Researcher: The target is a radical SAM protein from Bacillales, with the sequence MEDVFILDKRLGIAVPVLDGEWEEYPQEERQEILFTWEKIRGGIPDRISELETQINRRQDQLADEENFELSCKLNSEIADLASIINDLWLWYRANQEIGGKLHR

The starting minibinder is NDLEEREEKFKERQAKYLEKFVEKHKKYLPPEIVEEVKSKLEEFKKKGDLIILIIIMLILKDYAESIANQ

Modeller: All structures and binding changes here come from computational predictions, not laboratory measurements.

Researcher: What does the first step, Y28D in the binder's helix 1, do?

Modeller: It is predicted to be harmless. Aspartate lies against the target's F68 as tyrosine did, suggesting that the ring is dispensable here. With no gain, the parent sequence keeps Y28.

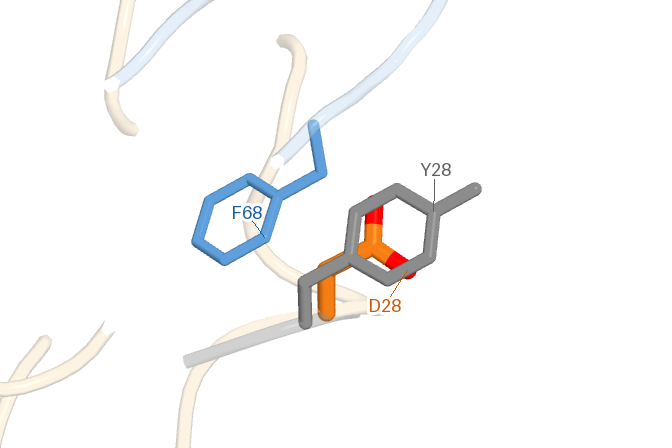
Y28D beside target F68, with the old side chain in gray, the new one in orange and target residues in blue. Throughout, dashed lines are the polar contacts of just the one model drawn; only those that persist from model to model count as bonds in the text.

Researcher: What about R6Q/I54V/L60A/I67L, across helices 1 and 3?

Modeller: That design is predicted to bind far worse. R6 formed a salt bridge with target E52 and a hydrogen bond to the backbone of target P45, and neutral glutamine keeps neither. The smaller V54 also loses the packing against target A82 and N86, while positions 60 and 67 keep their partners. Blame cannot be assigned to one edit, and all are dropped.

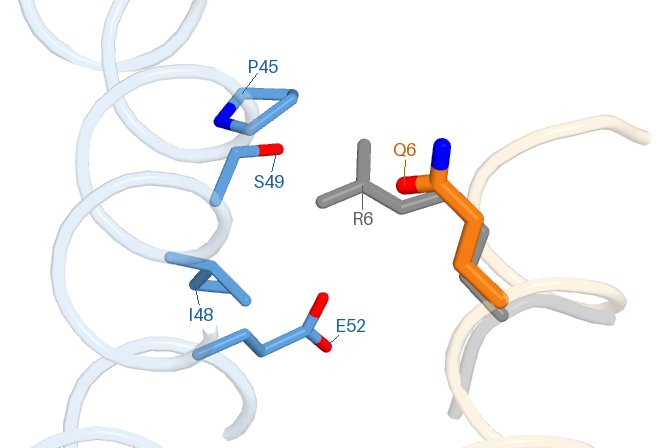
R6Q with target P45, I48, S49 and E52.

Researcher: And L18I in helix 1?

Modeller: Predicted binding is about the same. Leucine only grazed the target's N75, so little seems lost when isoleucine finds no lasting partner. L18 stays.

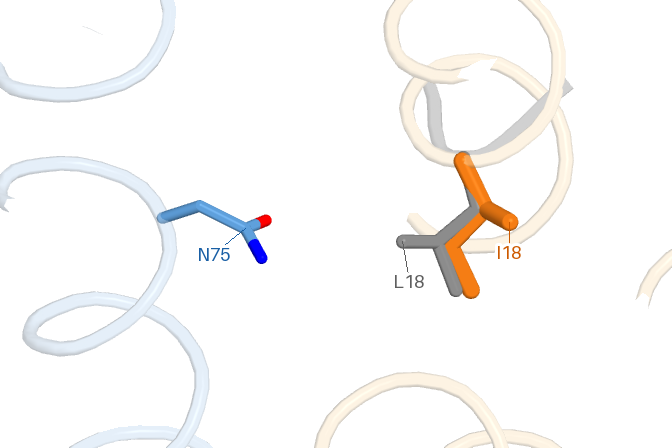
L18I near target N75.

Researcher: How does F21V, a turn further along, fare?

Modeller: It is expected to reduce affinity. The phenyl ring nestles among target L62, S71, C72 and N75, whereas valine reaches only L62. Binder K24 gains a hydrogen bond to the backbone of target A63, but this apparently cannot make up for an underfilled site. F21 is retained.

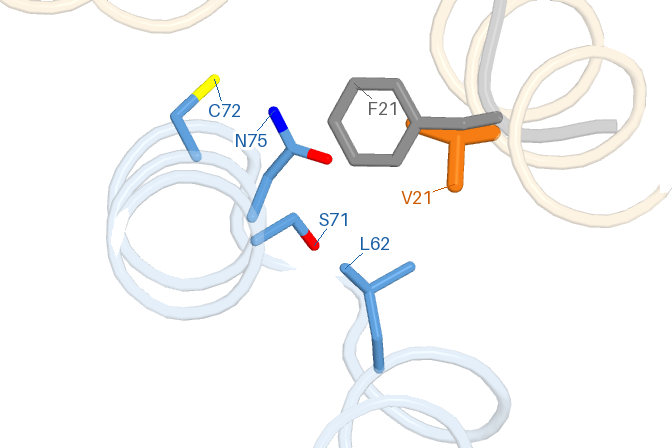
F21V among target L62, S71, C72 and N75.

Researcher: What happens with L3M, at the start of helix 1?

Modeller: This design is predicted to bind better. Methionine keeps leucine's contacts with target W89 and Y92 and also reaches P45, so its longer, flexible chain probably covers this hydrophobic patch more fully. Although binder K61 loses its salt bridge to target D80, L3M enters the parent sequence.

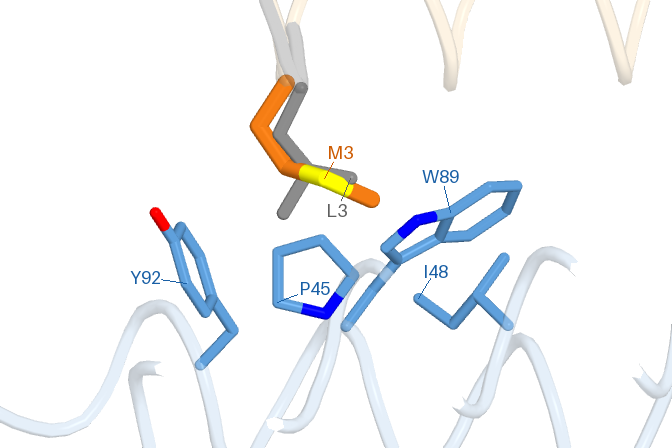
L3M with target P45, I48, W89 and Y92.

Researcher: And H25F, late in the same helix?

Modeller: No real change in affinity is expected. Either ring rests against the target's F68, and phenylalanine adds a contact with S71 there without evident benefit. H25 remains.

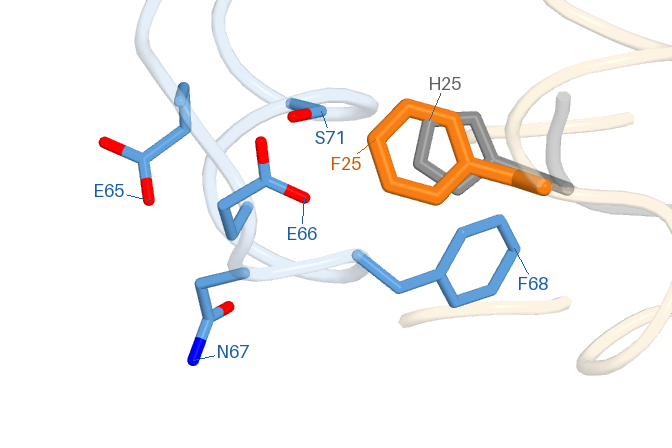
H25F with target E65, F68 and S71.

Researcher: What about its neighbour, K26R?

Modeller: The edit is predicted to be harmless. Both side chains are positive, and neither consistently reaches the target. It is not kept.

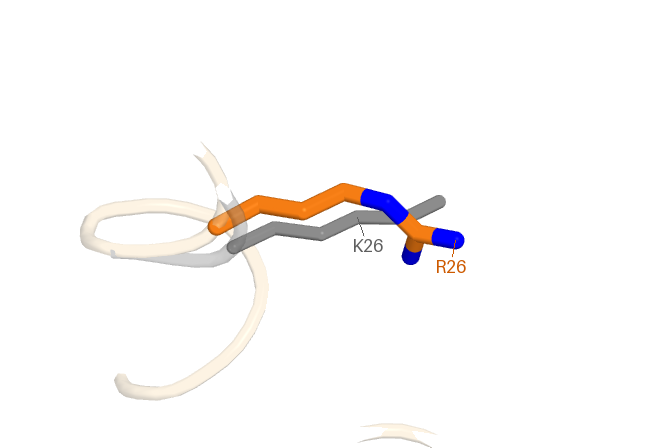
K26R, with no target residue near enough to be drawn.

Researcher: What comes of Y17W/L18A/F21K/Y63I, mostly in helix 1?

Modeller: It is predicted to be very harmful and is discarded. The binder can no longer be placed reliably, so its new contacts are unknown. Previously Y17 lay against target Q59 and L62, F21 against target S71, C72 and N75, and Y63 against target F68. Burying a charged lysine in place of F21 could be costly, but this step does not isolate that edit.

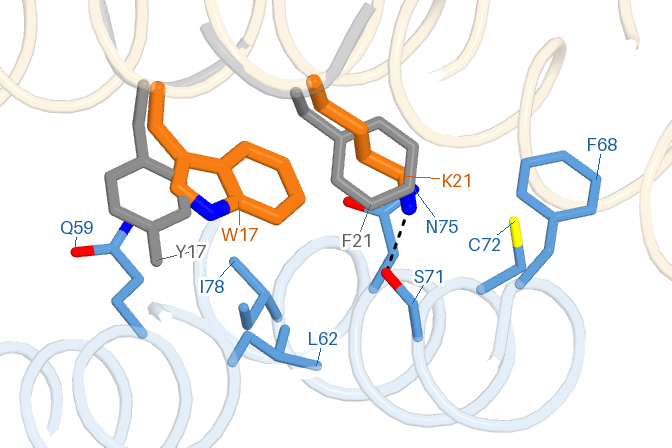
Y17W/F21K with target Q59, L62, S71, C72 and N75.

Researcher: How about E7T in helix 1 together with M57N/K61Q/A68H in helix 3?

Modeller: The set is expected to reduce affinity sharply. T7 still meets target W89 but lacks glutamate's salt bridge to R93. The shorter, polar N57 keeps target A79 and loses I78, plausibly weakening a hydrophobic contact. Q61 stays against target S76, and H68 adds a hydrogen bond to target E69 without rescuing the combination. None is carried forward.

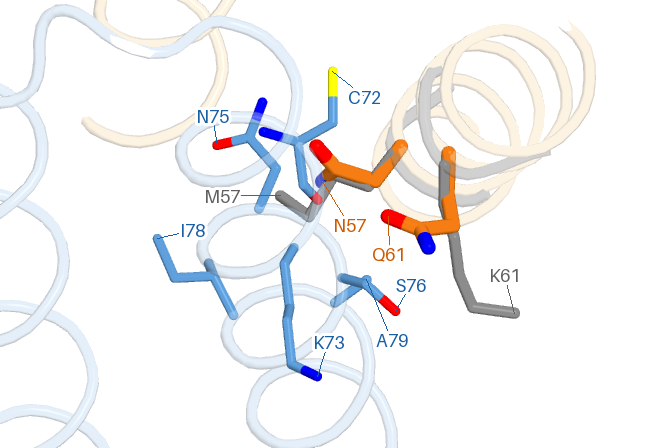
M57N/K61Q with target S76, I78 and A79.

Researcher: What does R13K do in the middle of helix 1?

Modeller: It is predicted to be neutral. Arginine's glancing contact with target E52 gives way to a hydrogen bond from lysine to target N56. That bond brings no apparent advantage, and R13 stays.

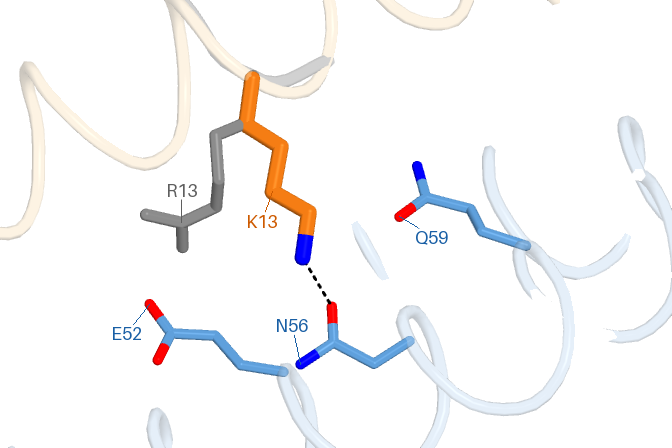
R13K with target E52, N56 and Q59.

Researcher: And M3L/F10M/Y17N/I51Y, spanning helices 1 and 3?

Modeller: That variant is predicted to bind worse. Returning to L3 gives up target P45. M10 holds target I85 and W89 but loses E52 and I55, which the phenyl ring covered. N17 hydrogen-bonds to target Q59 but leaves L62, and Y51 loses isoleucine's faint contact with target N86. Thinner packing along helix 1 is a likely cause, and the parent sequence stands.

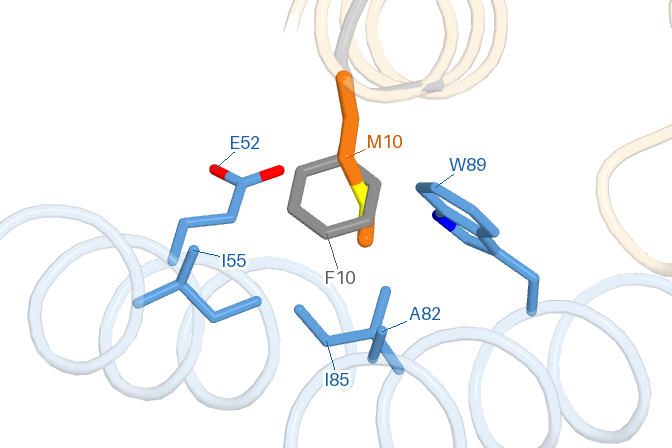
F10M with target E52, I55, I85 and W89.

Researcher: What about L60F in helix 3?

Modeller: Affinity is expected to stay level. Like leucine, phenylalanine only skims target C72 and N75, so the extra bulk finds nothing new. L60 is kept.

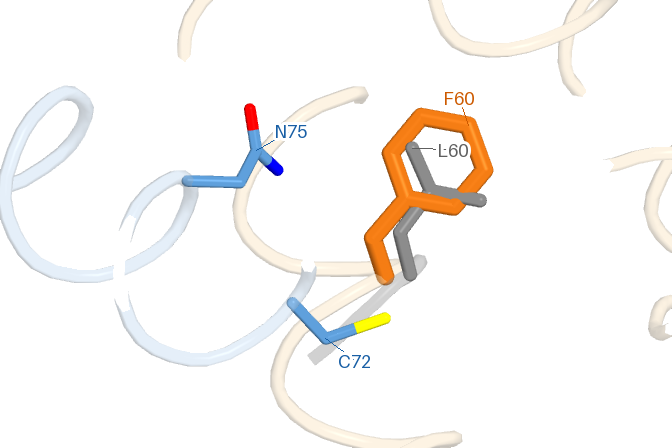
L60F near target C72 and N75.

Researcher: And A64V, one turn on?

Modeller: It is predicted to be harmless. Valine keeps target C72 and adds F68, but binder I67 loses its own contact with that ring, so the changes may cancel. The parent sequence retains A64.

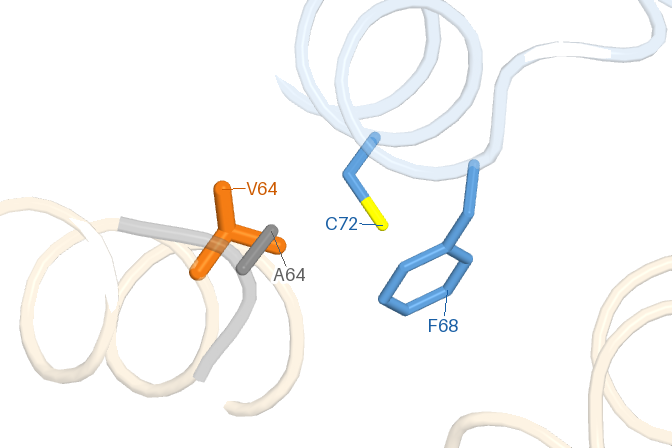
A64V with target F68 and C72.

Researcher: How does I51L, early in helix 3, turn out?

Modeller: It is expected to enhance affinity and joins the parent sequence. The local contacts do not explain why, as both isomers merely brush target N86. Elsewhere, binder Y17 gains a hydrogen bond to target N75, and binder H25 one to target S71, so the effect may be indirect.

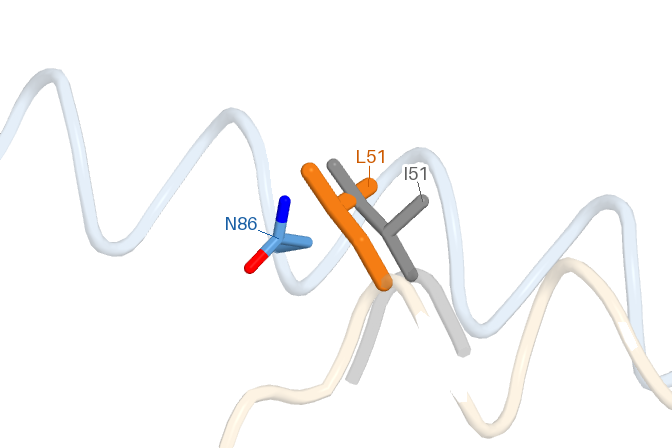
I51L beside target N86.

Researcher: What follows from R6Y/E7M/Y17N/K61Y, in helices 1 and 3?

Modeller: Together they are predicted to be helpful, and all are carried forward. Y6 trades arginine's bonds to target E52 and P45 for a hydrogen bond to E52 and packing against I48. M7 gives up the salt bridge to target R93 but adds I48 and I85 to its W89 contact. Y61 spreads from target S76 onto C72 and K73, while N17 keeps only target Q59, losing L62, N75 and I78. Broader nonpolar packing may outweigh these losses, though no single edit can be credited.

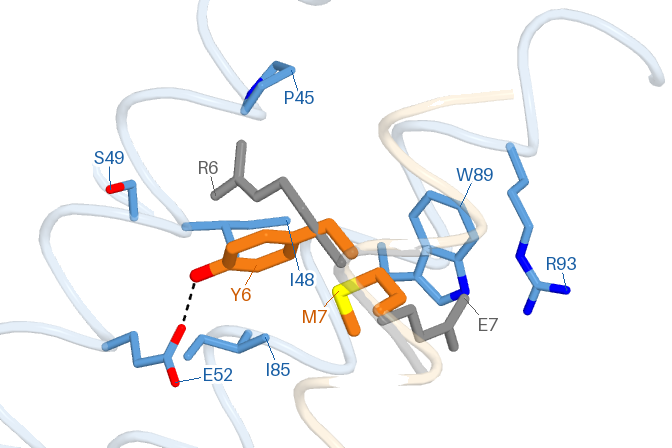
R6Y/E7M with target I48, E52, I85, W89 and R93.

Researcher: What does I54M do in helix 3?

Modeller: It is predicted to be harmful. Methionine meets target A82 and S83 just as isoleucine does, but binder L58 loses contact with target A79. The longer chain may fit poorly against these small residues and disturb nearby packing. I54 stays.

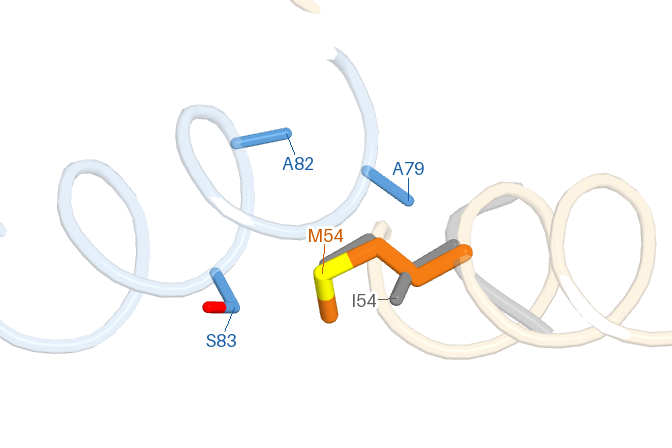
I54M with target A79, A82 and S83.

Researcher: And I54V at the same position?

Modeller: That design is predicted to bind about as well as the parent sequence, which is unchanged. Valine keeps target A82 and S83 and also meets A79, suggesting that a compact, branched side chain suits this spot. It hints that I54V alone did not cause the second step's loss, although the surrounding sequence differed then.

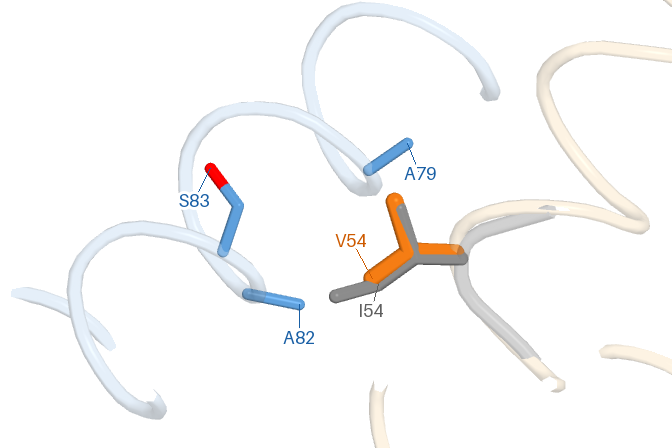
I54V with target A79, A82 and S83.

Researcher: What about Y6F/F21M/H25A in helix 1, combined with L60R in helix 3?

Modeller: The result is predicted to bind much worse. F6 lacks the hydroxyl that bonded to target E52 and moves from I48 to I55. M21 and A25 keep their predecessors' partners, and R60 now meets target F68. However, the whole binder shifts, pulling M3 off target P45 and Y92, and E4 off target W89. That displacement may explain the loss, but its trigger is unclear. The set is rejected.

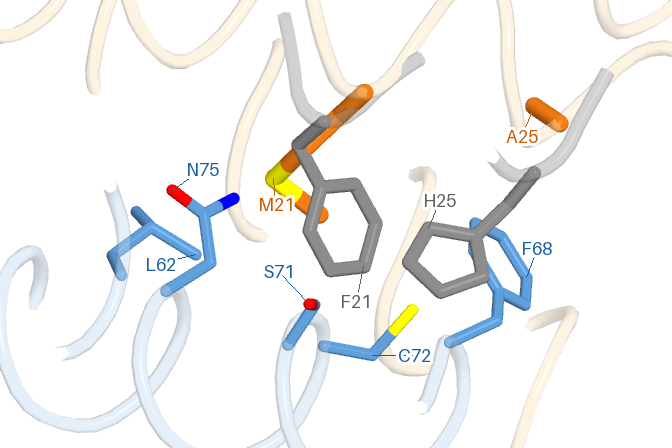
F21M/H25A with target L62, F68, S71, C72 and N75, the old binder overlaid on the new pose.

Researcher: And E4N, early in helix 1?

Modeller: It is predicted to make little difference. Asparagine leans on target W89 as glutamate did, so the charge seems unimportant. E4 remains.

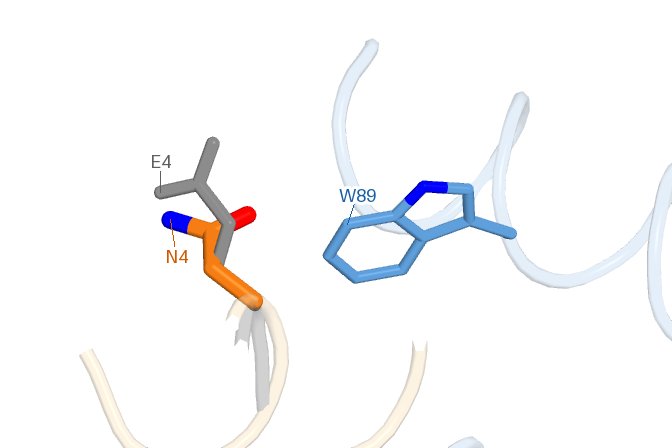
E4N beside target W89.

Researcher: Which design is best overall?

Modeller: The one carrying L3M/R6Y/E7M/Y17N/I51L/K61Y, which is predicted to bind far better than the start and has a confidently modelled interface. Its sequence is NDMEEYMEKFKERQAKNLEKFVEKHKKYLPPEIVEEVKSKLEEFKKKGDLLILIIIMLILYDYAESIANQ

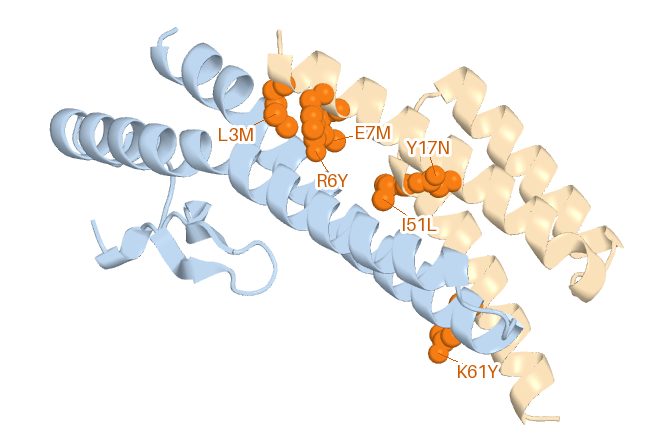
The final complex, with the target in pale blue, the binder in pale orange and side chains that differ from the start as orange spheres.

Researcher: What does this target want from a binder?

Modeller: The predictions favor broad, largely hydrophobic packing from helices 1 and 3. At one end, they favor methionine at binder position 3, reaching target P45, W89 and Y92. Further along, they favor a large ring at 21, filling the site formed by target L62, S71, C72 and N75. Position 54 suits isoleucine or valine against target A82 and S83, and 51 prefers leucine to isoleucine for unclear reasons.

Support for binder Y6, M7, F10, M57 and Y61 is less direct, coming from combined edits. Between them they cover target I48, I55, I85, I78 and C72, with Y6 also bonding to target E52. Around the target's F68, binder positions 25, 28 and 64 tolerate the single edits tried but gain nothing.

The predictions argue against shrinking F21 to valine, placing methionine at 54, or replacing several interface rings at once. An added contact alone does not guarantee better predicted binding, and a salt bridge can be given up when packing improves around it.